# Editing a minibinder against a MarR family regulator

The binder covers a largely helical surface of a DNA-binding MarR family transcriptional regulator from Paenibacillaceae, where hydrophobic side chains lie among charged ones beside a short loop. The binder has 71 residues and meets this surface with its second and third helices.

Target sequence: MTDSSSYDLQRSVGFMLGTAYRKASALFQSRLKRFDITPEQWSILYQVDLADGLIQKEIAERAGKDRPTTTRILDHLERKELVARRTDKRDRRSFQVGITDKGRNLIRETLPIEIKSNEDVRSCMSEEEYETLMRLLIRIDHYTKDILERE

Starting design: MSEEFKKILADLEGRVAAAIASGGLEPIAKEKERASKEFKQMAKSLSGDEIYAIYLAYRKLHEALRIVEQQ

This is the structural model for those sequences.
């Protein structure tokens, strides 16, 4: 049968998490096609809509993305007129990001799609399995964050 | 919207208003967590309009929490 060492590499935690995320994301993307937005762009737009006036650092943290990726997505969203940047009058070294009416309308139309897409993925497991999965994902997040902070 | 959902939404909106009126970080954070759990339990049976209505209530909690945390 298959090479067990090659197969074991593809069952590493990082590989499995990445693969699962990409397939769940592809499902969501397939349902977003008429809205001209990717799941990654959508996640940033959602964070901007959820809390007005966040700075880029806060958006990146909330979206679980690195800052260069967040900047590139925000530039794209601004070109599409879905978000707008403004300078904080009291702190000119930072700017705040706000959602536009066009961006809010997009969230209104797409949020139900994201919820249903997420429920479809969730339906492959029992409620108990889902709660266990969430607990384990949170544990991975906190533990790896702690490791990164020590290094 | 169903009459059952309208009652659920009205109850949520009332709890949201009370938490925000308290001005306290803990009441707002606690209500945000509670609302998230309740939404998760019923999401598969909600229409798009119902989902958006709950989202608007949740958004108010999220913004209120951010404001209080910045004080």
């Amino acid at each position: 049968m298959t090479d067990s060492s090659s197969y074991d590499l593809q069952r590493s935690v990082g590989f499995m998490l990445g693969t699962a995320y990409r397939k769940a994301s592809a499902l969501f993307q397939s349902r977003l096609k008429r809205f001209d937005i990717t799941p990654e762009q959508w996640s940033i737009l959602y964070q901007v809509d959820l809390a007005d006036g966040l700075i880029q650092k806060e958006i990146a943290e909330r979206a679980g993305k690195d800052r260069p990726t967040t900047t590139r997505i925000l530039d794209h969203l601004e070109r599409k007129e879905l978000v707008a940047r403004r300078t904080d009058k009291r702190d000119r070294r930072s700017f705040q990001v706000g959602i536009t009416d066009k961006g809010r309308n997009l969230i209104r139309e797409t949020l139900p799609i994201e919820i249903k897409s997420n429920e479809d993925v969730r339906s492959c497991m029992s409620e108990e399995e889902y709660e266990t999965l969430m607990r384990l994902l949170i544990r991975i997040d906190h533990y790896t964050k702690d490791i990164l902070e020590r290094e | 919207m169903s009459e059952e959902f309208k009652k659920i939404l009205a109850d949520l909106e009332g709890r949201v208003a009370a938490a925000i009126a308290s001005g306290g970080l803990e009441p707002i954070a606690k209500e945000k967590e509670r609302a998230s759990k309740e939404f998760k339990q019923m999401a598969k049976s909600l229409s798009g309009d119902e989902i958006y209505a709950i989202y608007l209530a949740y958004r108010k909690l999220h913004e209120a929490l951010r404001i209080v945390e910045q004080q």

All structures and binding effects described here are computed predictions, not laboratory measurements. Each trial is compared with the working design, the best variant so far, and only an edit that ranks higher is carried forward.

## 1. R66H

Arg66, on binder helix 3, hydrogen-bonds to the backbone of Asp52 in the target's loop. With histidine there, the design ranks about the same. His66 bonds to target Arg62 instead, so one polar contact may make up for the other.

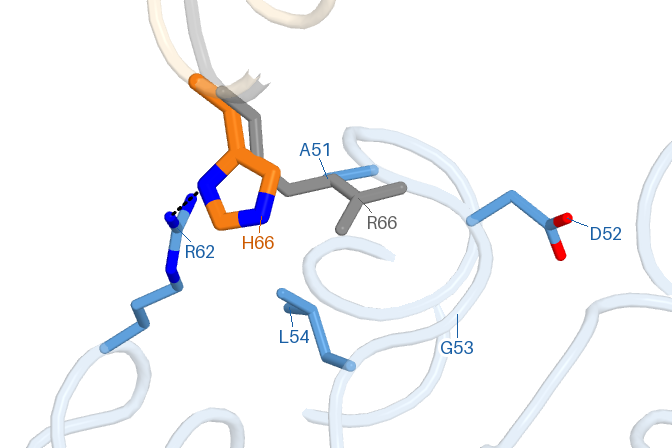
R66H, with the old side chain in gray, the new one in orange and target residues, including Asp52 and Arg62, in blue. Here and below, any dashes link polar atoms that lie close in one sampled model; the text goes by what most predictions agree on, which may be fewer bonds.

## 2. G48L

Binder Gly48, on helix 3, only grazes target Pro112. The leucine variant ranks lower. It has no reliable bound pose, so the cause is uncertain, though there may be too little room for a side chain here.

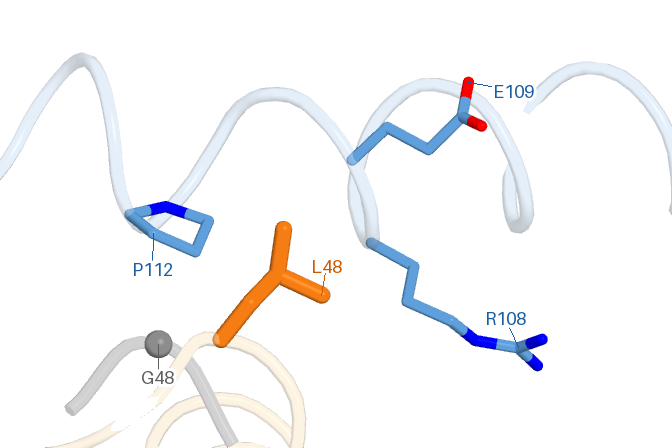
G48L beside target Arg108, Glu109 and Pro112.

## 3. Y58M

Tyr58 on binder helix 3 rests against target Leu50. Methionine leaves the ranking essentially unchanged. Met58 makes no consistent contact with the target, which suggests that the ring's packing contributes little.

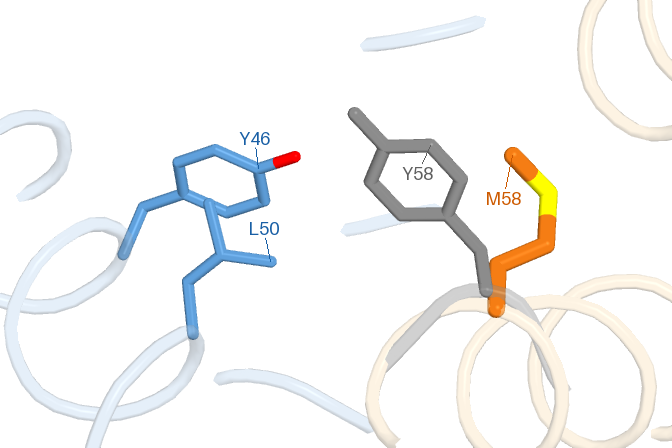
Y58M with target Tyr46 and Leu50.

## 4. R59N

Binder Arg59, on helix 3, forms a salt bridge with target Asp49 and hydrogen-bonds to its backbone, while lying near the like charge of target Arg104. Asparagine ranks lower, and the variant cannot be placed on the target with confidence. A short, neutral side chain probably gives up more attraction than it saves in repulsion.

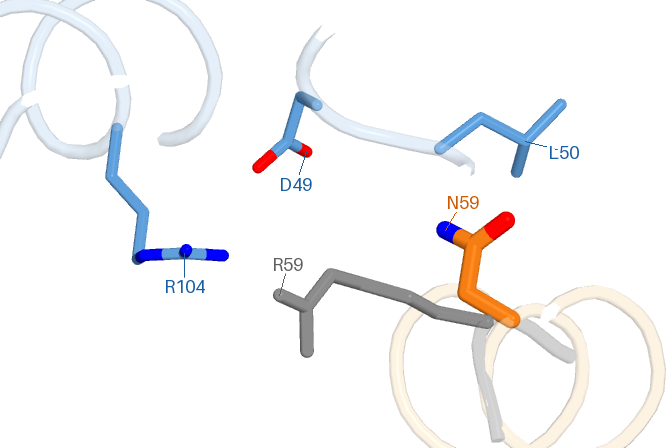
R59N laid onto the earlier design's pose, with target Asp49, Leu50 and Arg104.

## 5. I51E

Ile51 on binder helix 3 nestles against target Leu111 and Pro112. With glutamate, the design ranks far lower. No dependable pose emerges, but burying a carboxylate against nonpolar side chains would be expected to cost it favorable contact with water.

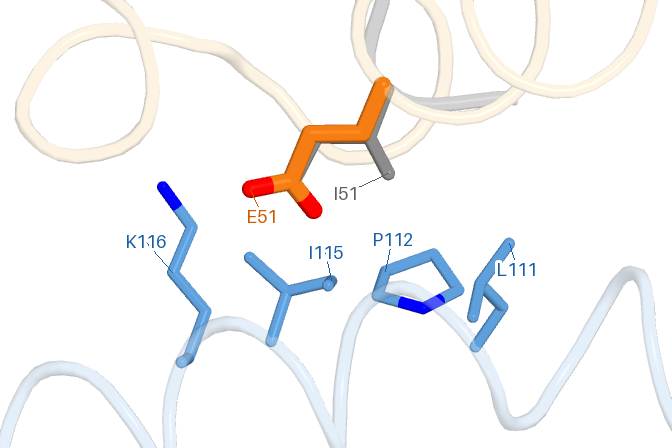
I51E laid onto the earlier design's pose, with target Leu111, Pro112, Ile115 and Lys116.

## 6. H62F

Binder His62, on helix 3, leans on target Leu50. Phenylalanine ranks about level with it. The new ring meets the same leucine, so either ring seems able to supply this packing.

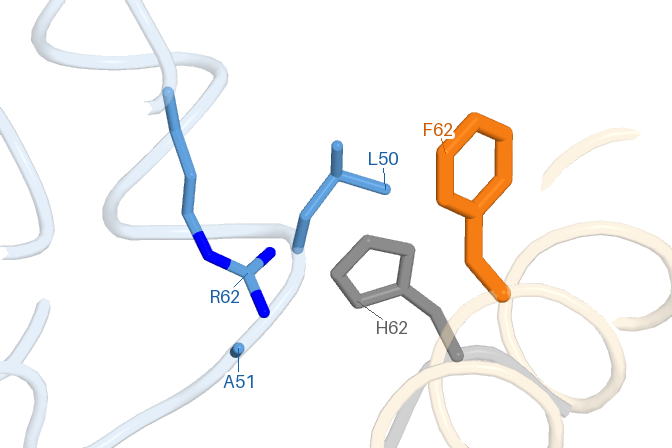
H62F near target Leu50, Ala51 and Arg62.

## 7. F39W

On binder helix 2, Phe39 lies against target Ile115. Tryptophan makes no clear difference to the ranking. Trp39 still meets Ile115, while binder Lys40 stops packing against target Arg122, and the larger ring appears to bring no net benefit.

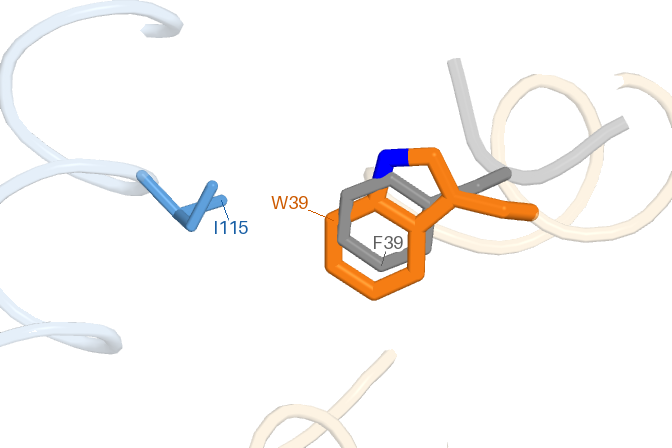
F39W beside target Ile115.

## 8. K44Q

Lys44 on binder helix 2 lies along target Glu119. The glutamine variant ranks about the same. Gln44 keeps that contact and adds a backbone hydrogen bond with target Lys116, perhaps offsetting the loss of a positive charge near the glutamate.

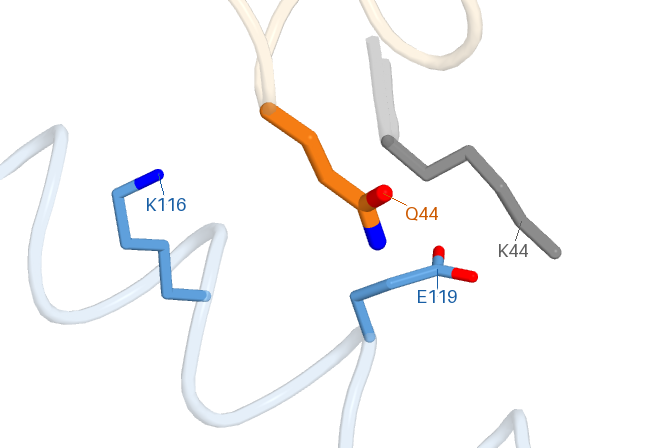
K44Q with target Lys116 and Glu119.

## 9. K40H

Binder Lys40, on helix 2, packs against target Arg122 and forms a salt bridge with target Glu131. Histidine ranks higher, and K40H enters the working design.

His40 gives up the salt bridge but stays against Arg122 and hydrogen-bonds to both it and target Glu119. A mostly neutral imidazole ring can donate and accept hydrogen bonds, which probably suits this mixed-charge site better than a positive lysine beside an arginine.

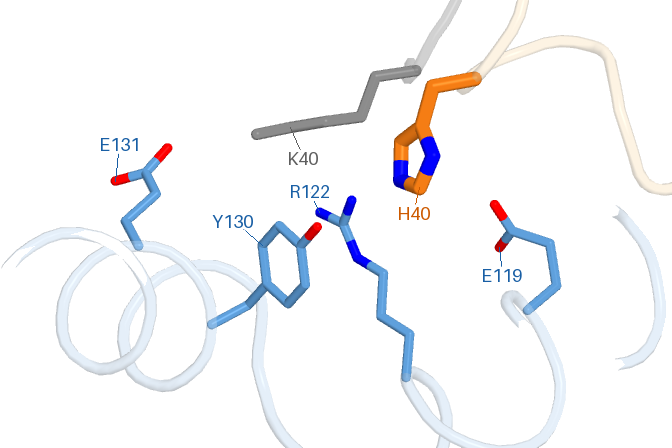
K40H among target Glu119, Arg122, Tyr130 and Glu131.

## 10. F39L

Binder Phe39, now next to His40, contacts target Ile115. With leucine the design ranks higher, so F39L joins K40H in the working design.

Leu39 keeps the same partner, and the contacts change elsewhere. Binder His40 gains packing against target Glu119, binder Ile51 reaches target Lys116, and binder Tyr55 exchanges target Ile107 for Leu50. A compact aliphatic side chain may let the helices settle in a way that neither aromatic ring allows.

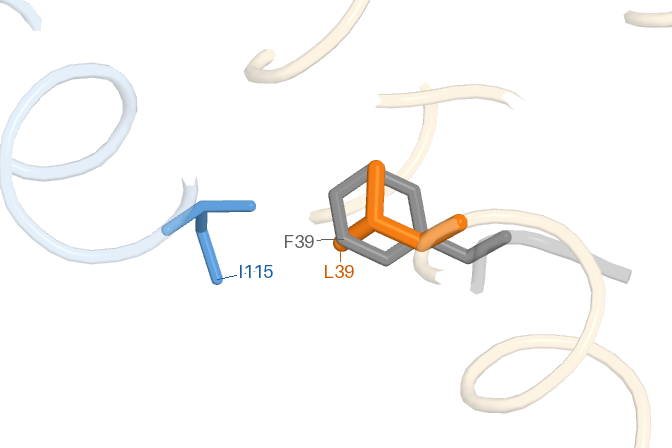
F39L beside target Ile115.

## 11. R59I

In the working design, binder Arg59 lies against target Asp49 and Leu50 and forms a salt bridge with that aspartate. The isoleucine variant ranks far lower.

Ile59 only brushes these residues. Although binder Ile51 gains contact with target Leu111, binder His40 parts from target Arg122, and binder Leu46 loses a backbone hydrogen bond with target Lys116. Taken with R59N, this suggests that arginine's reach and charge help position the whole binder.

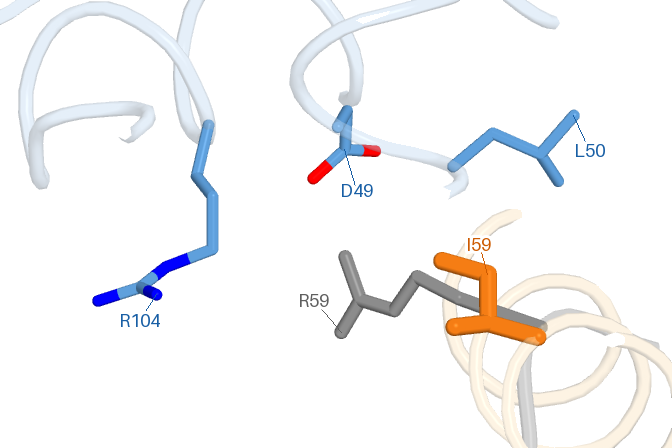
R59I with target Asp49, Leu50 and Arg104.

## 12. Y52K

Tyr52 on binder helix 3 sits against target Arg108. Lysine here ranks far lower, and the variant has no trustworthy pose. An aromatic ring can pair favorably with arginine's flat, positive group, whereas lysine would likely repel it.

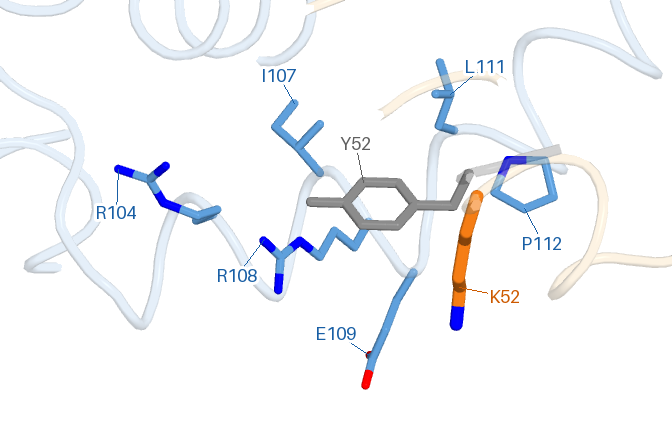
Y52K with target Arg108 and nearby residues, including Arg104 and Leu111.

## 13. E63N

Binder Glu63, on helix 3, makes only glancing contact with target Leu50 and Ala51. The asparagine variant ranks higher, and E63N is carried forward with K40H and F39L.

Asn63 hydrogen-bonds to the backbone of target Leu50 and Asp52 and packs against the latter. Binder Arg59 moves its salt bridge from target Asp49 to Asp52 and bonds to the backbone of target Asp49, while binder His62 gains contact with target Ala51. The neutral amide probably relieves repulsion near these aspartates, and it can donate hydrogen bonds where a carboxylate cannot.

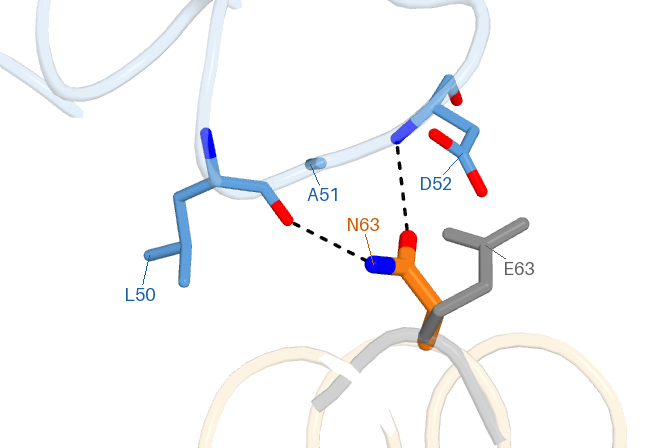
E63N beside target Leu50, Ala51 and Asp52.

## 14. H62N

Binder His62 now touches target Leu50 and Ala51 and hydrogen-bonds to target Arg62. The ranking holds about steady with asparagine. Asn62 stays against Leu50 and bonds to its backbone, which may compensate for the lost contacts.

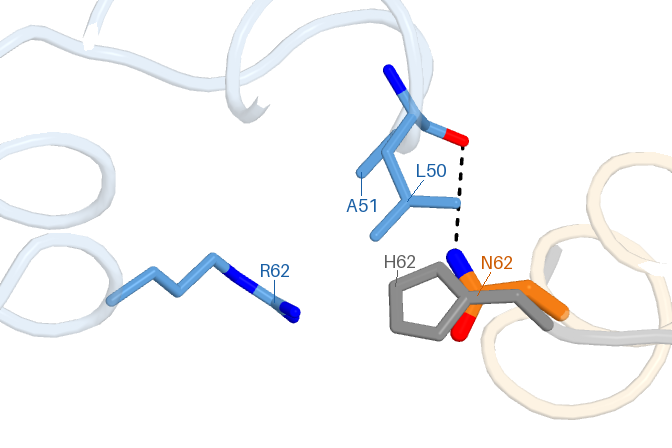
H62N near target Leu50, Ala51 and Arg62.

## 15. L39F

This edit returns phenylalanine to binder position 39, where leucine meets target Ile115. The design ranks lower. Phe39 also meets Ile115, but binder His40 loses its packing against target Glu119. This mirrors trial 10 and supports the idea that leucine helps partly through its neighbor.

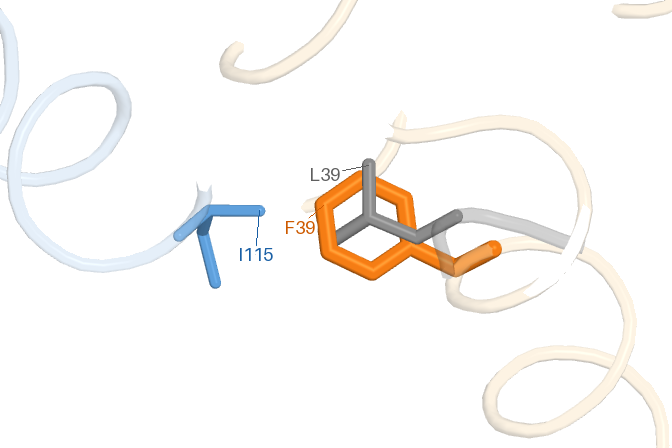
L39F beside target Ile115.

## 16. H62F

Phenylalanine again replaces binder His62, this time with the histidine contacting target Leu50, Ala51 and Arg62. The two designs rank about equally. Phe62 packs against the same residues, without the hydrogen bond. The binder's own Asp49 gains a salt bridge with target Arg108, while binder Ile51 loses target Ile115, and these exchanges seem to balance.

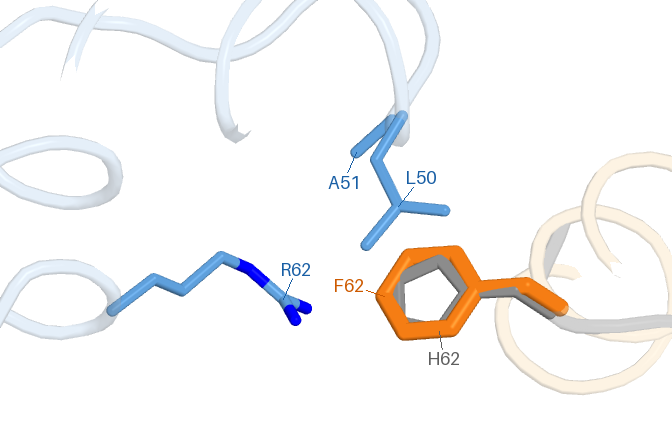
H62F with target Leu50, Ala51 and Arg62.

## 17. R66Q

Binder Arg66 now rests on target Ala51 and bonds to the backbone of target Asp52, close to the like charge of target Arg62. With glutamine, the design ranks far lower.

Gln66 merely skims Arg62. Binder Arg59 shifts its salt bridge from target Asp52 back to target Asp49, and binder His40 loses target Arg122, although binder Asp49 pairs with target Arg108. Arg66 may be steadying the arrangement around the target's loop.

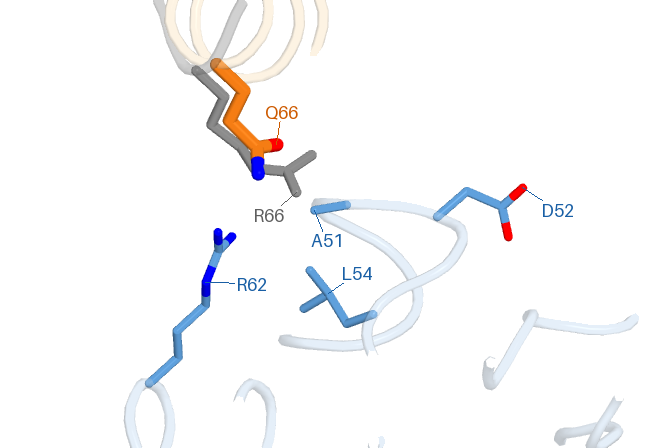
R66Q near target Ala51, Asp52, Leu54 and Arg62.

## 18. R66W

Tryptophan replaces binder Arg66, the partner of target Ala51 and Asp52. This variant ranks far lower. Trp66 lies against target Arg62, but binder Arg59 loses its salt bridge with target Asp52, and binder Ile51 loses target Ile115 and Lys116. Bulk apparently cannot replace the hold on the loop.

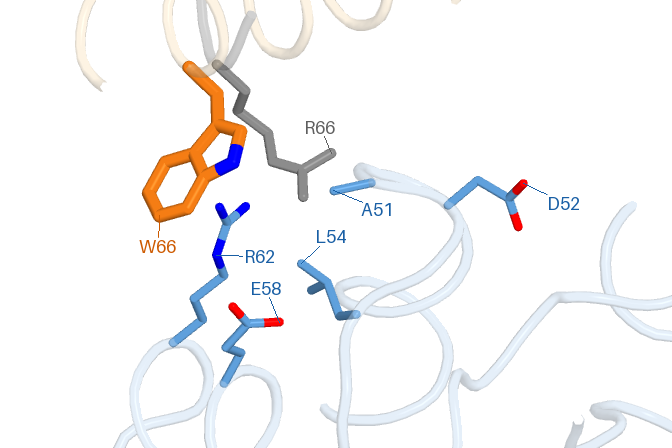
R66W with target Ala51, Asp52, Glu58 and Arg62.

## 19. R66L

Leucine takes the place of binder Arg66 beside target Ala51 and Asp52. It ranks lower. Leu66 packs against target Arg62 with no bond to the loop, while binder Lys44 gains contact with target Glu119 and binder Asp49 pairs with target Arg108.

The contacts do not clearly explain why leucine costs less than glutamine or tryptophan. Histidine may have been tolerated in trial 1 because it still hydrogen-bonded to the target, or because the network around binder Asn63 was not yet present.

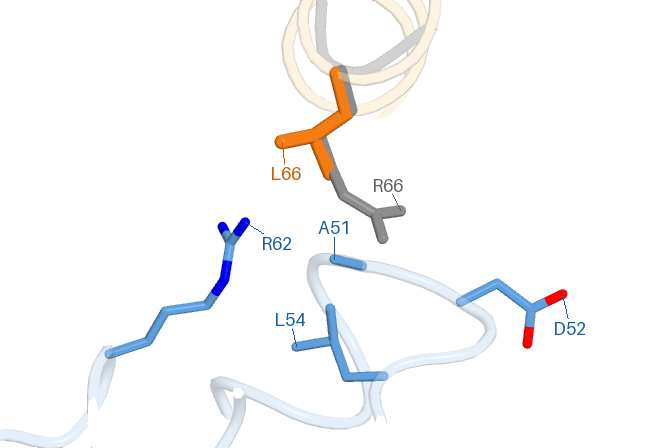
R66L near target Ala51, Asp52, Leu54 and Arg62.

## The final design and what the target favors

The best design carries F39L/K40H/E63N and ranks far higher than the start, with a confidently predicted interface.

Final sequence: MSEEFKKILADLEGRVAAAIASGGLEPIAKEKERASKELHQMAKSLSGDEIYAIYLAYRKLHNALRIVEQQ

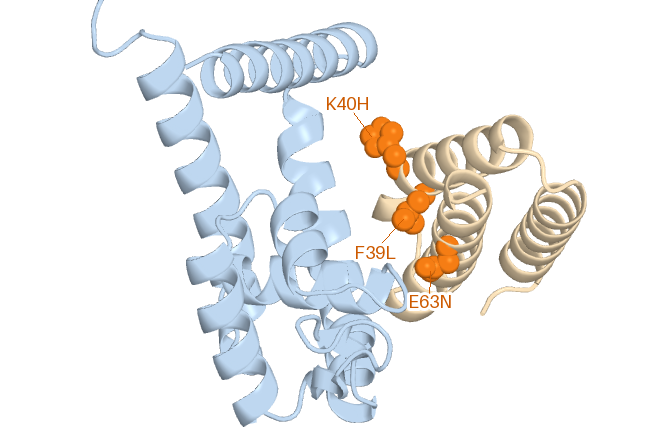
The final complex, with the target in pale blue, the binder in pale orange and the F39L/K40H/E63N side chains as orange spheres.

On binder helix 2, the predictions favor leucine over an aromatic ring at position 39, against target Ile115. At position 40 they favor histidine, which can hydrogen-bond to both target Glu119 and Arg122.

Early in binder helix 3, they favor a small residue at 48, a hydrophobic one at 51 against target Pro112 and Ile115, and tyrosine at 52 against target Arg108. Binder Tyr55 contacts target Tyr46, Asp49, Leu50 and Leu111, though no trial tests its importance.

Around the target's acidic Asp49 and Asp52, predicted binding is best with arginines at binder positions 59 and 66 and a neutral amide at 63, all hydrogen-bonding to the target backbone. Binder positions 44, 58 and 62 tolerate the replacements tried.

The predictions disfavor bulk at binder position 48, negative charge at 51 or 63, lysine at 52, and shorter, uncharged side chains at 59. Once the loop contacts are in place, they also disfavor glutamine, tryptophan or leucine at 66.